Reading a nanobody interface with a death domain, edit by edit

The surface this nanobody covers is a largely hydrophobic stretch of helices, bordered by loops and a few charged side chains. It belongs to a death domain-containing protein from Oncorhynchus.

The target sequence is: MDSSMYLYDVPPVLMEKFCKIIDSGDDSLGWRGLAARIVPSWTEVRRAERLEAIGKSPTRELIWSWAQQNKTVGDLVKVLEDMAHGRLLVMS

The starting nanobody is: DVQLQESGGGLVQAGGSLRLSCAASGSTVEFILVGWWRQAPGKEREFVARILLAGFTSLADSVKGRFTISIDSAENTLALQMNRLKPEDTAVYYCFAFGRSAYWGQGTQVTVSS

The two are predicted to dock like this:
């Protein structure tokens, strides 16, 4: 309900659905686009790539680390809308 | 491929109500973020309402208490109930959905007369 909810408090079933969708997303709209905005380190990107290669969720790793910084649902929405920003320009 | 179609726009007197609907057609793609944006003539597009993960609802301050956003998952439609409409609500309203990709509707005109 509230965008001030910490990502830690999001029910696991909803977070799992989120991770599956972003893991399958197109390039800049998928986990790499998420990583570019929440994790600046190449080390973290390489770790996420290794997880993907063995069939694990890169998004889950990225979100878990980011949630440790007391990030909220509102913070996540801002990132997702920024990832989609280019699509707003095609609405002439 | 996914297409979003808005409906329910029109002309209404100030104080009135309208209900916008947005239907997804094409494929059965799951969405994680859905919502409504609007654009008045000569102004930038602005956020109206959104739902994250079919449960986390946000509304712009200017519409809180007057607008309600909801999802009918059985019909795969997104709705915006707009009550106590004001002339300032006059705009083209766009449906938005984000999942594997980002999708926008063509827009529906809402005009609120004094």
């Amino acid at each position: 309900m509230d965008s001030s909810m910490y990502l830690y408090d999001v029910p696991p079933v909803l977070m799992e659905k989120f991770c599956k969708i972003i893991d399958s997303g197109d390039d800049s709209l998928g986990w790499r686009g998420l990583a570019a905005r929440i994790v600046p380190s190449w080390t973290e990107v390489r770790r996420a790539e290794r997880l993907e290669a063995i069939g694990k969720s890169p998004t889950r790793e990225l979100i878990w680390s980011w949630a440790q910084q007391n990030k909220t649902v509102g913070d996540l929405v801002k990132v997702l809308e920024d990832m989609a920003h280019g699509r707003l320009l095609v609405m002439s | 491929d996914v297409q979003l179609q808005e409906s329910g726009g029109g002309l209404v007197q100030a104080g009135g109500s309208l209900r916008l609907s947005c239907a997804a057609s094409g494929s059965t793609v799951e969405f994680i973020l859905v919502g409504w944006w609007r654009q008045a003539p000569g102004k930038e597009r602005e956020f109206v309402a959104r739902i994250l993960l079919a449960g986390f609802t946000s509304l712009a301050d200017s519409v809180k208490g007057r607008f309600t956003i909801s999802i009918d998952s059985a019909e795969n439609t997104l709705a915006l109930q707009m009550n106590r409409l004001k002339p300032e609500d006059t705009a083209v309203y766009y449906c938005f959905a984000f999942g594997r990709s980002a999708y926008w509707g063509q827009g529906t005109q809402v005009t609120v007369s004094s």

All structures and binding outcomes here are predictions, with no affinity experiments behind them. Residues are numbered sequentially along each chain, not by an antibody scheme. Each candidate edits the nanobody and is compared with the reference, the best design so far, which is initially the starting sequence.

What does R100Y do in CDR3? It is predicted to be tolerated, leaving the reference unchanged. Arginine lies against target S24 and G25, hydrogen bonds to the backbone of S24 and D26, and forms a salt bridge with D26. Tyrosine keeps the packing and a hydrogen bond to D26, so the positive charge seems dispensable.

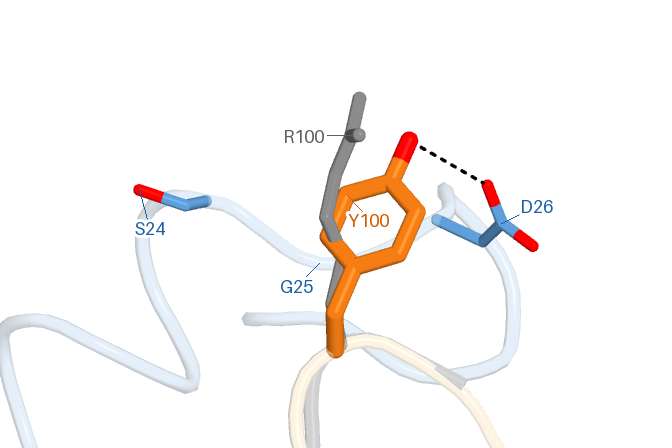
R100Y beside target S24, G25 and D26, with the old side chain gray, the new one orange and target residues blue. Dashes in these pictures mark polar contacts in a single prediction; the text goes by what most predictions agree on, which may be fewer bonds.

How does E30Y in CDR1 fare together with F98G in CDR3? Predicted binding is far weaker, and the pair is dropped. Binder E30 rests on target I21, and binder F98 on target I22, L29 and L80. The candidate cannot be placed reliably, so its contacts are unknown. Removing a ring from a hydrophobic patch is a plausible cause, but neither edit is isolated.

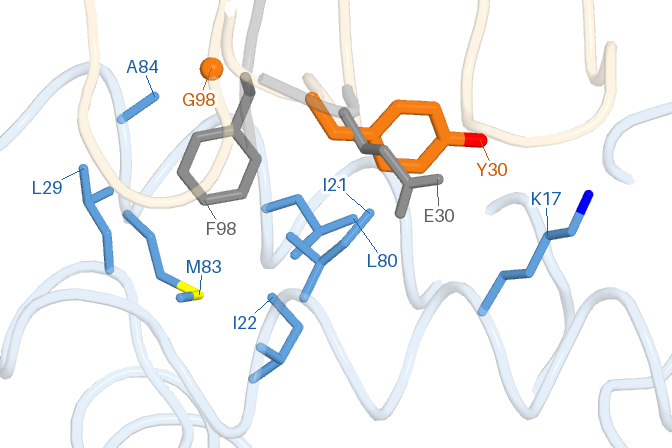
F98G and E30Y, with target residues including I21, I22, L29 and L80.

What about L53V in CDR2 with G99W in CDR3? This pair is computed to be highly unfavorable and is set aside. Binder L53 normally meets target L14 and F18, while binder G99 only grazes target I21 and L29. No dependable binding arrangement emerges. Valine may be too short, tryptophan too bulky, or both.

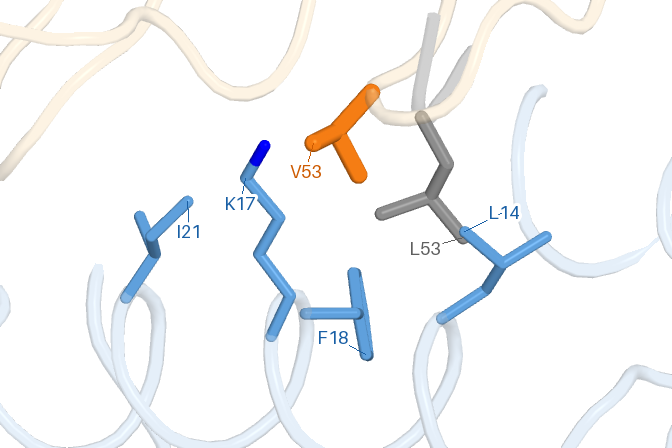
L53V near target L14, K17, F18 and I21.

Now consider E30Y with F31W: how do these CDR1 edits perform? They are predicted to weaken binding and are not kept. Tyrosine only brushes target I21, where glutamate was packed, and tryptophan loses the faint touch that phenylalanine had there. The larger rings appear to find no useful surface.

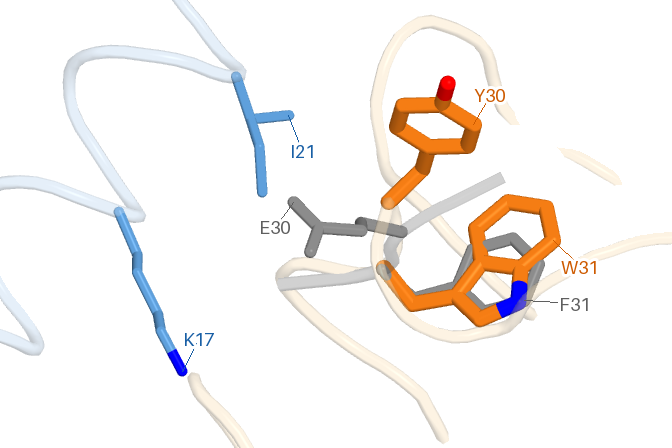
E30Y and F31W near target K17 and I21.

What follows from I32Y, also in CDR1? Predicted binding is weaker, so the reference stands. Tyrosine meets the same target residues as isoleucine: F18, I21, I22 and L80. However, binder F98 leaves target I22 and L29 and replaces binder F96 against target A84. The added bulk may push CDR3 out of place.

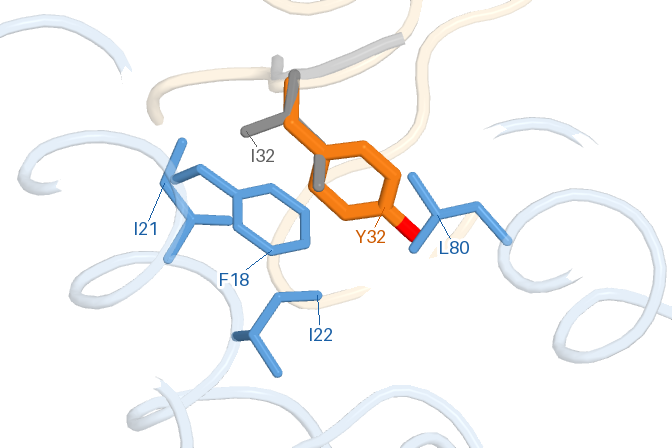
I32Y among target F18, I21, I22 and L80.

How does the CDR2 edit L52E turn out? It is predicted to be severely damaging and is discarded. Leucine sits on target V77, whereas glutamate barely reaches target V73. Binder F56 also loses target M5, V10 and V73, although binder L33 gains V77 and L80 on the target. A charge probably suits this greasy surface poorly, since it must shed water without finding a partner.

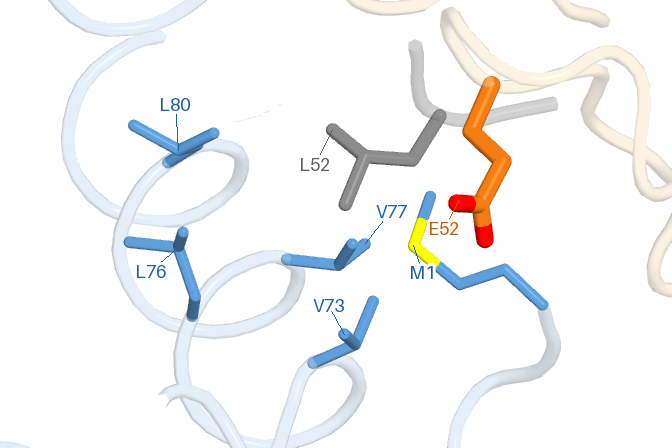
L52E with target residues including V73, L76, V77 and L80.

What happens with T28D and I32V in CDR1? Predicted binding is stronger, and this candidate becomes the reference. Neither residue at position 28 holds a steady contact. Valine keeps target F18 and I21 but gives up I22 and L80, while binder F96 gains target L88 and binder F98 gains target A84. A smaller residue may let CDR3 settle, though the credit cannot be divided between the edits.

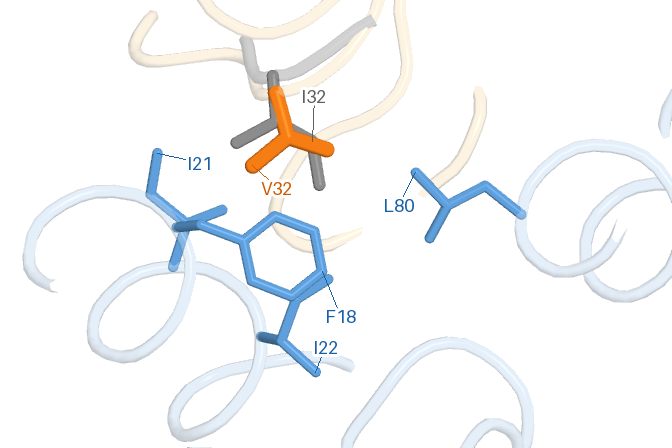
I32V beside target F18, I21, I22 and L80.

Where do F56H in CDR2 and F96Y in CDR3 lead? The combination is computed to be very unfavorable and is dropped. Binder F56 lies among target M1, D2, M5, V10 and V73. Histidine keeps only V73 of these, shifting toward S3 and V77. Tyrosine at 96 retains target L88 but loses A84, and binder W104 loses its hydrogen bond to the target R87 backbone. Both edits add polarity at mostly nonpolar sites, and either could be responsible.

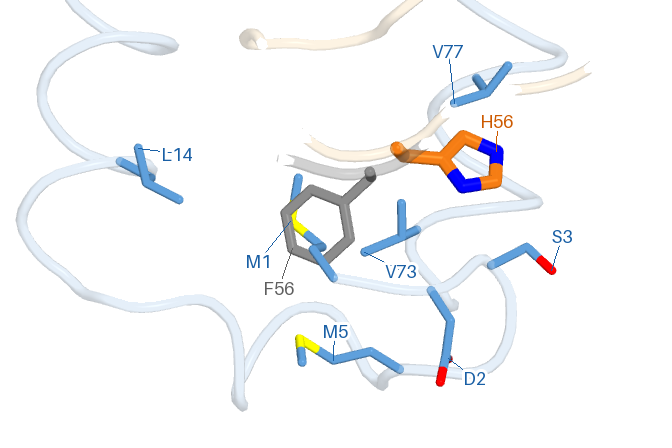
F56H with target residues including M1, S3, M5, V73 and V77.

What is the effect of L52F in CDR2? It is predicted to be advantageous and joins T28D and I32V in the reference. Where leucine packs only against target V77, phenylalanine also reaches F18, V73, L76 and L80. Other contacts shift a little, but the likely explanation is that the ring fills hydrophobic space between target helices.

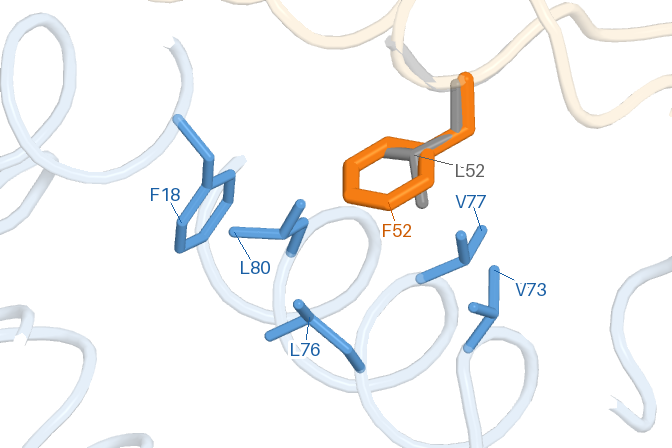
L52F among target F18, V73, L76, V77 and L80.

How does F98Y in CDR3 compare? Predicted binding is about the same, and phenylalanine stays. The ring keeps target L29, L80 and A84, trades M83 for I22, and gains a hydrogen bond to the L29 backbone. That bond may merely repay the cost of taking a hydroxyl out of water.

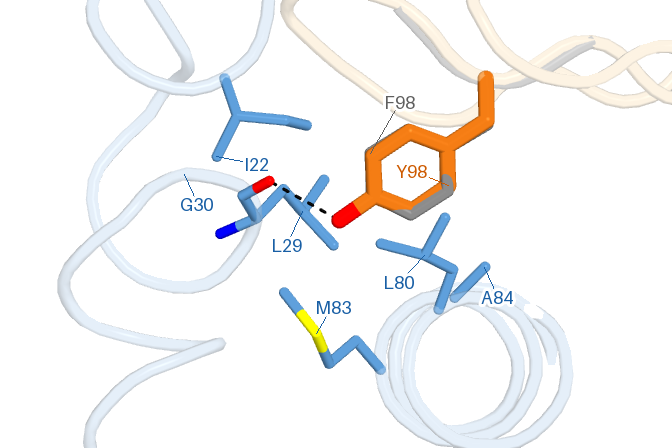
F98Y with target residues including I22, L29, L80, M83 and A84.

And the neighboring G99A? It is predicted to weaken binding, so glycine remains. Glycine skims target I21, and alanine skims both I21 and L29. Binder E30 gains a salt bridge with target K17, but binder R100 loses its bridge with target D26 and binder A102 leaves target R87. The loop may need the backbone freedom of glycine.

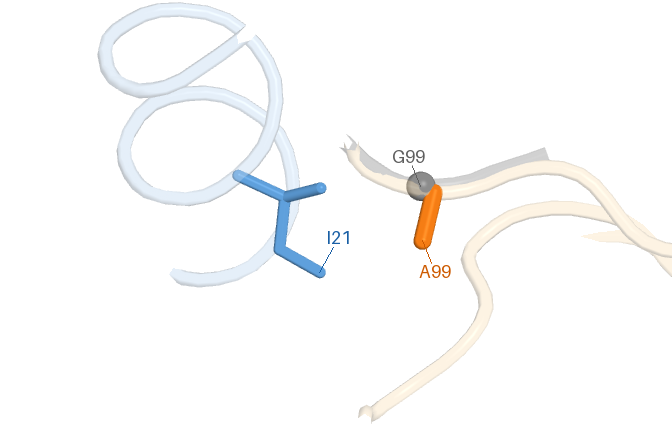
G99A near target I21.

What comes of L53F in CDR2? Predicted binding is much weaker, and the edit is rejected. Both side chains contact target L14 and F18, so the contacts do not explain the loss. Perhaps a rigid ring fits less comfortably than leucine.

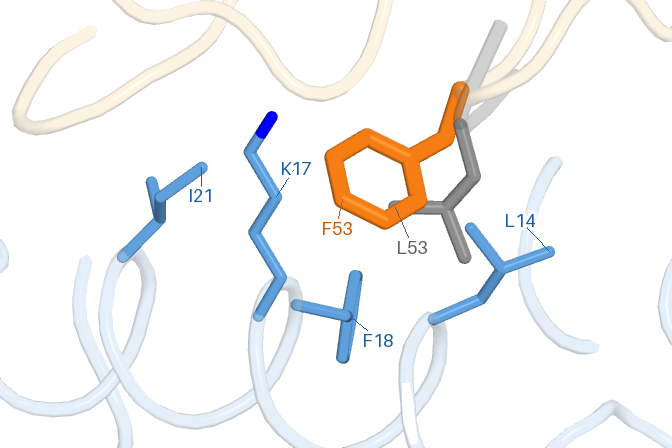
L53F beside target L14, K17, F18 and I21.

How do F52I and L53I work as a pair? They are predicted to be strongly damaging and are not adopted. Isoleucine at 52 holds target V77 and L80 but loses F18, V73 and L76. At 53 it holds target L14 but also loses F18. Branching close to the backbone seems to leave these side chains short of that target ring, though their separate costs are unknown.

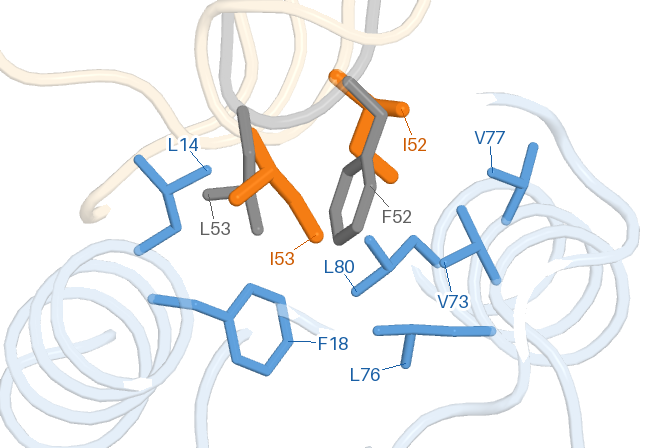
F52I and L53I with target L14, F18, V73, L76, V77 and L80.

What if L53V is combined with S101I in CDR3? The result is computed to be markedly unfavorable, and the reference holds. Valine keeps target L14 and loses F18. Isoleucine presses on target D26 and L29, which serine hardly touches, while binder R100 loses its hydrogen bond to the target S24 backbone. Either the shortened CDR2 side chain or a disturbed CDR3 could account for this.

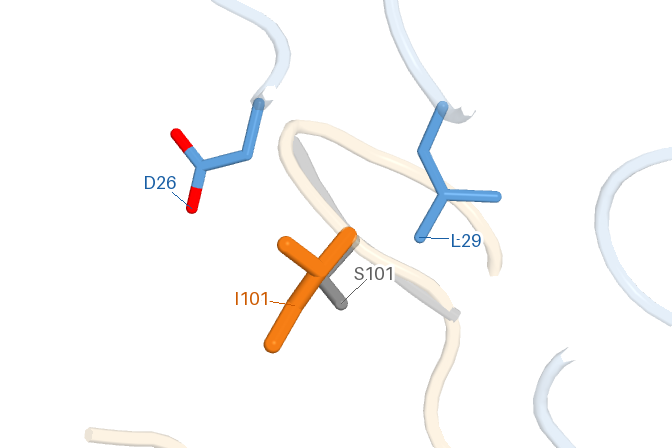
S101I next to target D26 and L29.

How does L53V behave alongside F31M in CDR1? Predicted binding is weaker, and neither edit is kept. Here valine reaches both target L14 and F18. Methionine grazes only target I21, where phenylalanine also grazes K17. Farther away, binder R45 and W104 lose target L88, and binder A102 loses target R87. Valine at 53 is a recurring suspect, but it is never tested alone.

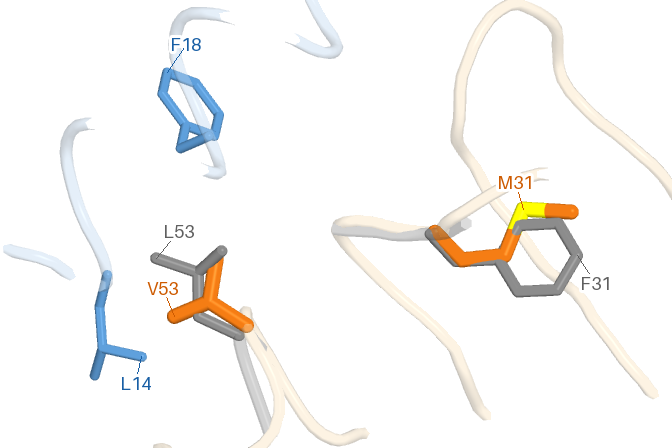
L53V and F31M, with target L14 and F18.

What do F52W and G55M bring to CDR2? Together they are predicted to weaken binding and are left out. Tryptophan gains target V10 and M15 but loses L80. Methionine lies against target M1 and L14, where glycine barely meets M1. The contacts broaden without explaining the loss, although either larger side chain might strain the fit.

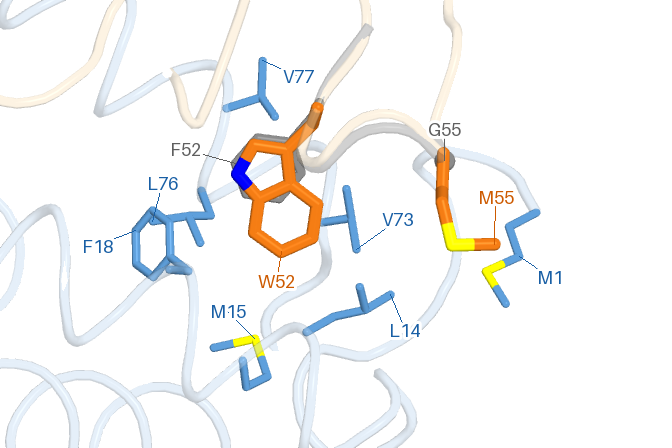
F52W and G55M with target residues including M1, L14, M15, F18 and V77.

What does G55A do by itself? It is predicted to strengthen binding and is carried into the reference. The faint touch on target M1 becomes a hydrogen bond between the two backbones. Since the methyl group cannot make that bond, alanine may help by steadying the loop in a suitable shape.

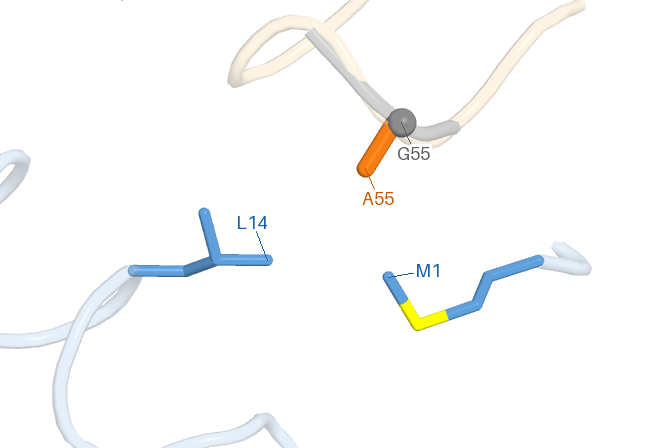
G55A near target M1 and L14.

How do E30L in CDR1 and R100F in CDR3 fare? The pair is predicted to be tolerated, with no clear gain, so the reference stays. Leucine rests on target I21 just as glutamate does. Phenylalanine preserves the packing on target S24 and G25 and the backbone hydrogen bond with D26, and adds I21. Neither binder charge appears essential.

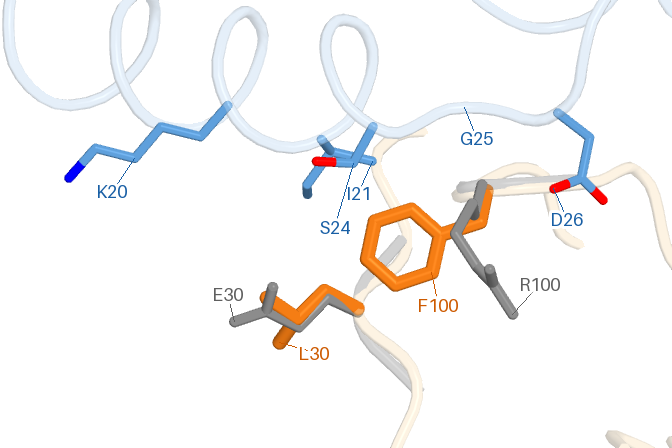
E30L and R100F with target K20, I21, S24, G25 and D26.

The best design overall carries T28D, I32V, L52F and G55A. Its modelled interface is confident, and its predicted binding is far stronger than that of the starting nanobody.

Its sequence is: DVQLQESGGGLVQAGGSLRLSCAASGSDVEFVLVGWWRQAPGKEREFVARIFLAAFTSLADSVKGRFTISIDSAENTLALQMNRLKPEDTAVYYCFAFGRSAYWGQGTQVTVSS

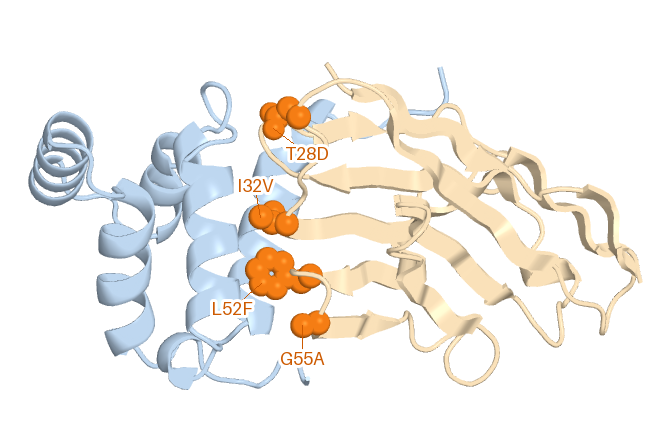
The final complex, with the target pale blue, the binder pale orange and side chains that differ from the start as orange spheres.

For this target, the predictions favor hydrophobic side chains of closely matched size. In CDR2, that means phenylalanine at 52 against target F18, V73, L76, V77 and L80, leucine at 53 against target L14 and F18, and alanine at 55 beside target M1. Phenylalanine at 56 covers the target's N-terminal stretch and V73. In CDR1, valine at 32 is favored, at least alongside T28D. In CDR3, either phenylalanine or tyrosine at 98 suits the patch around target L29, L80 and A84, with glycine preferred at 99 and more latitude at 100. Binder R50 pairs with target E81, and framework W104 meets target R87 and L88, though neither is tested by an edit.

The predictions argue against glutamate at 52, tyrosine at 32, phenylalanine at 53 and alanine at 99. Valine or isoleucine at 53, histidine at 56 and glycine at 98 also deserve caution, on evidence from paired edits only. Throughout, the models favor a snug fit that leaves neighboring loops seated over simply adding bulk.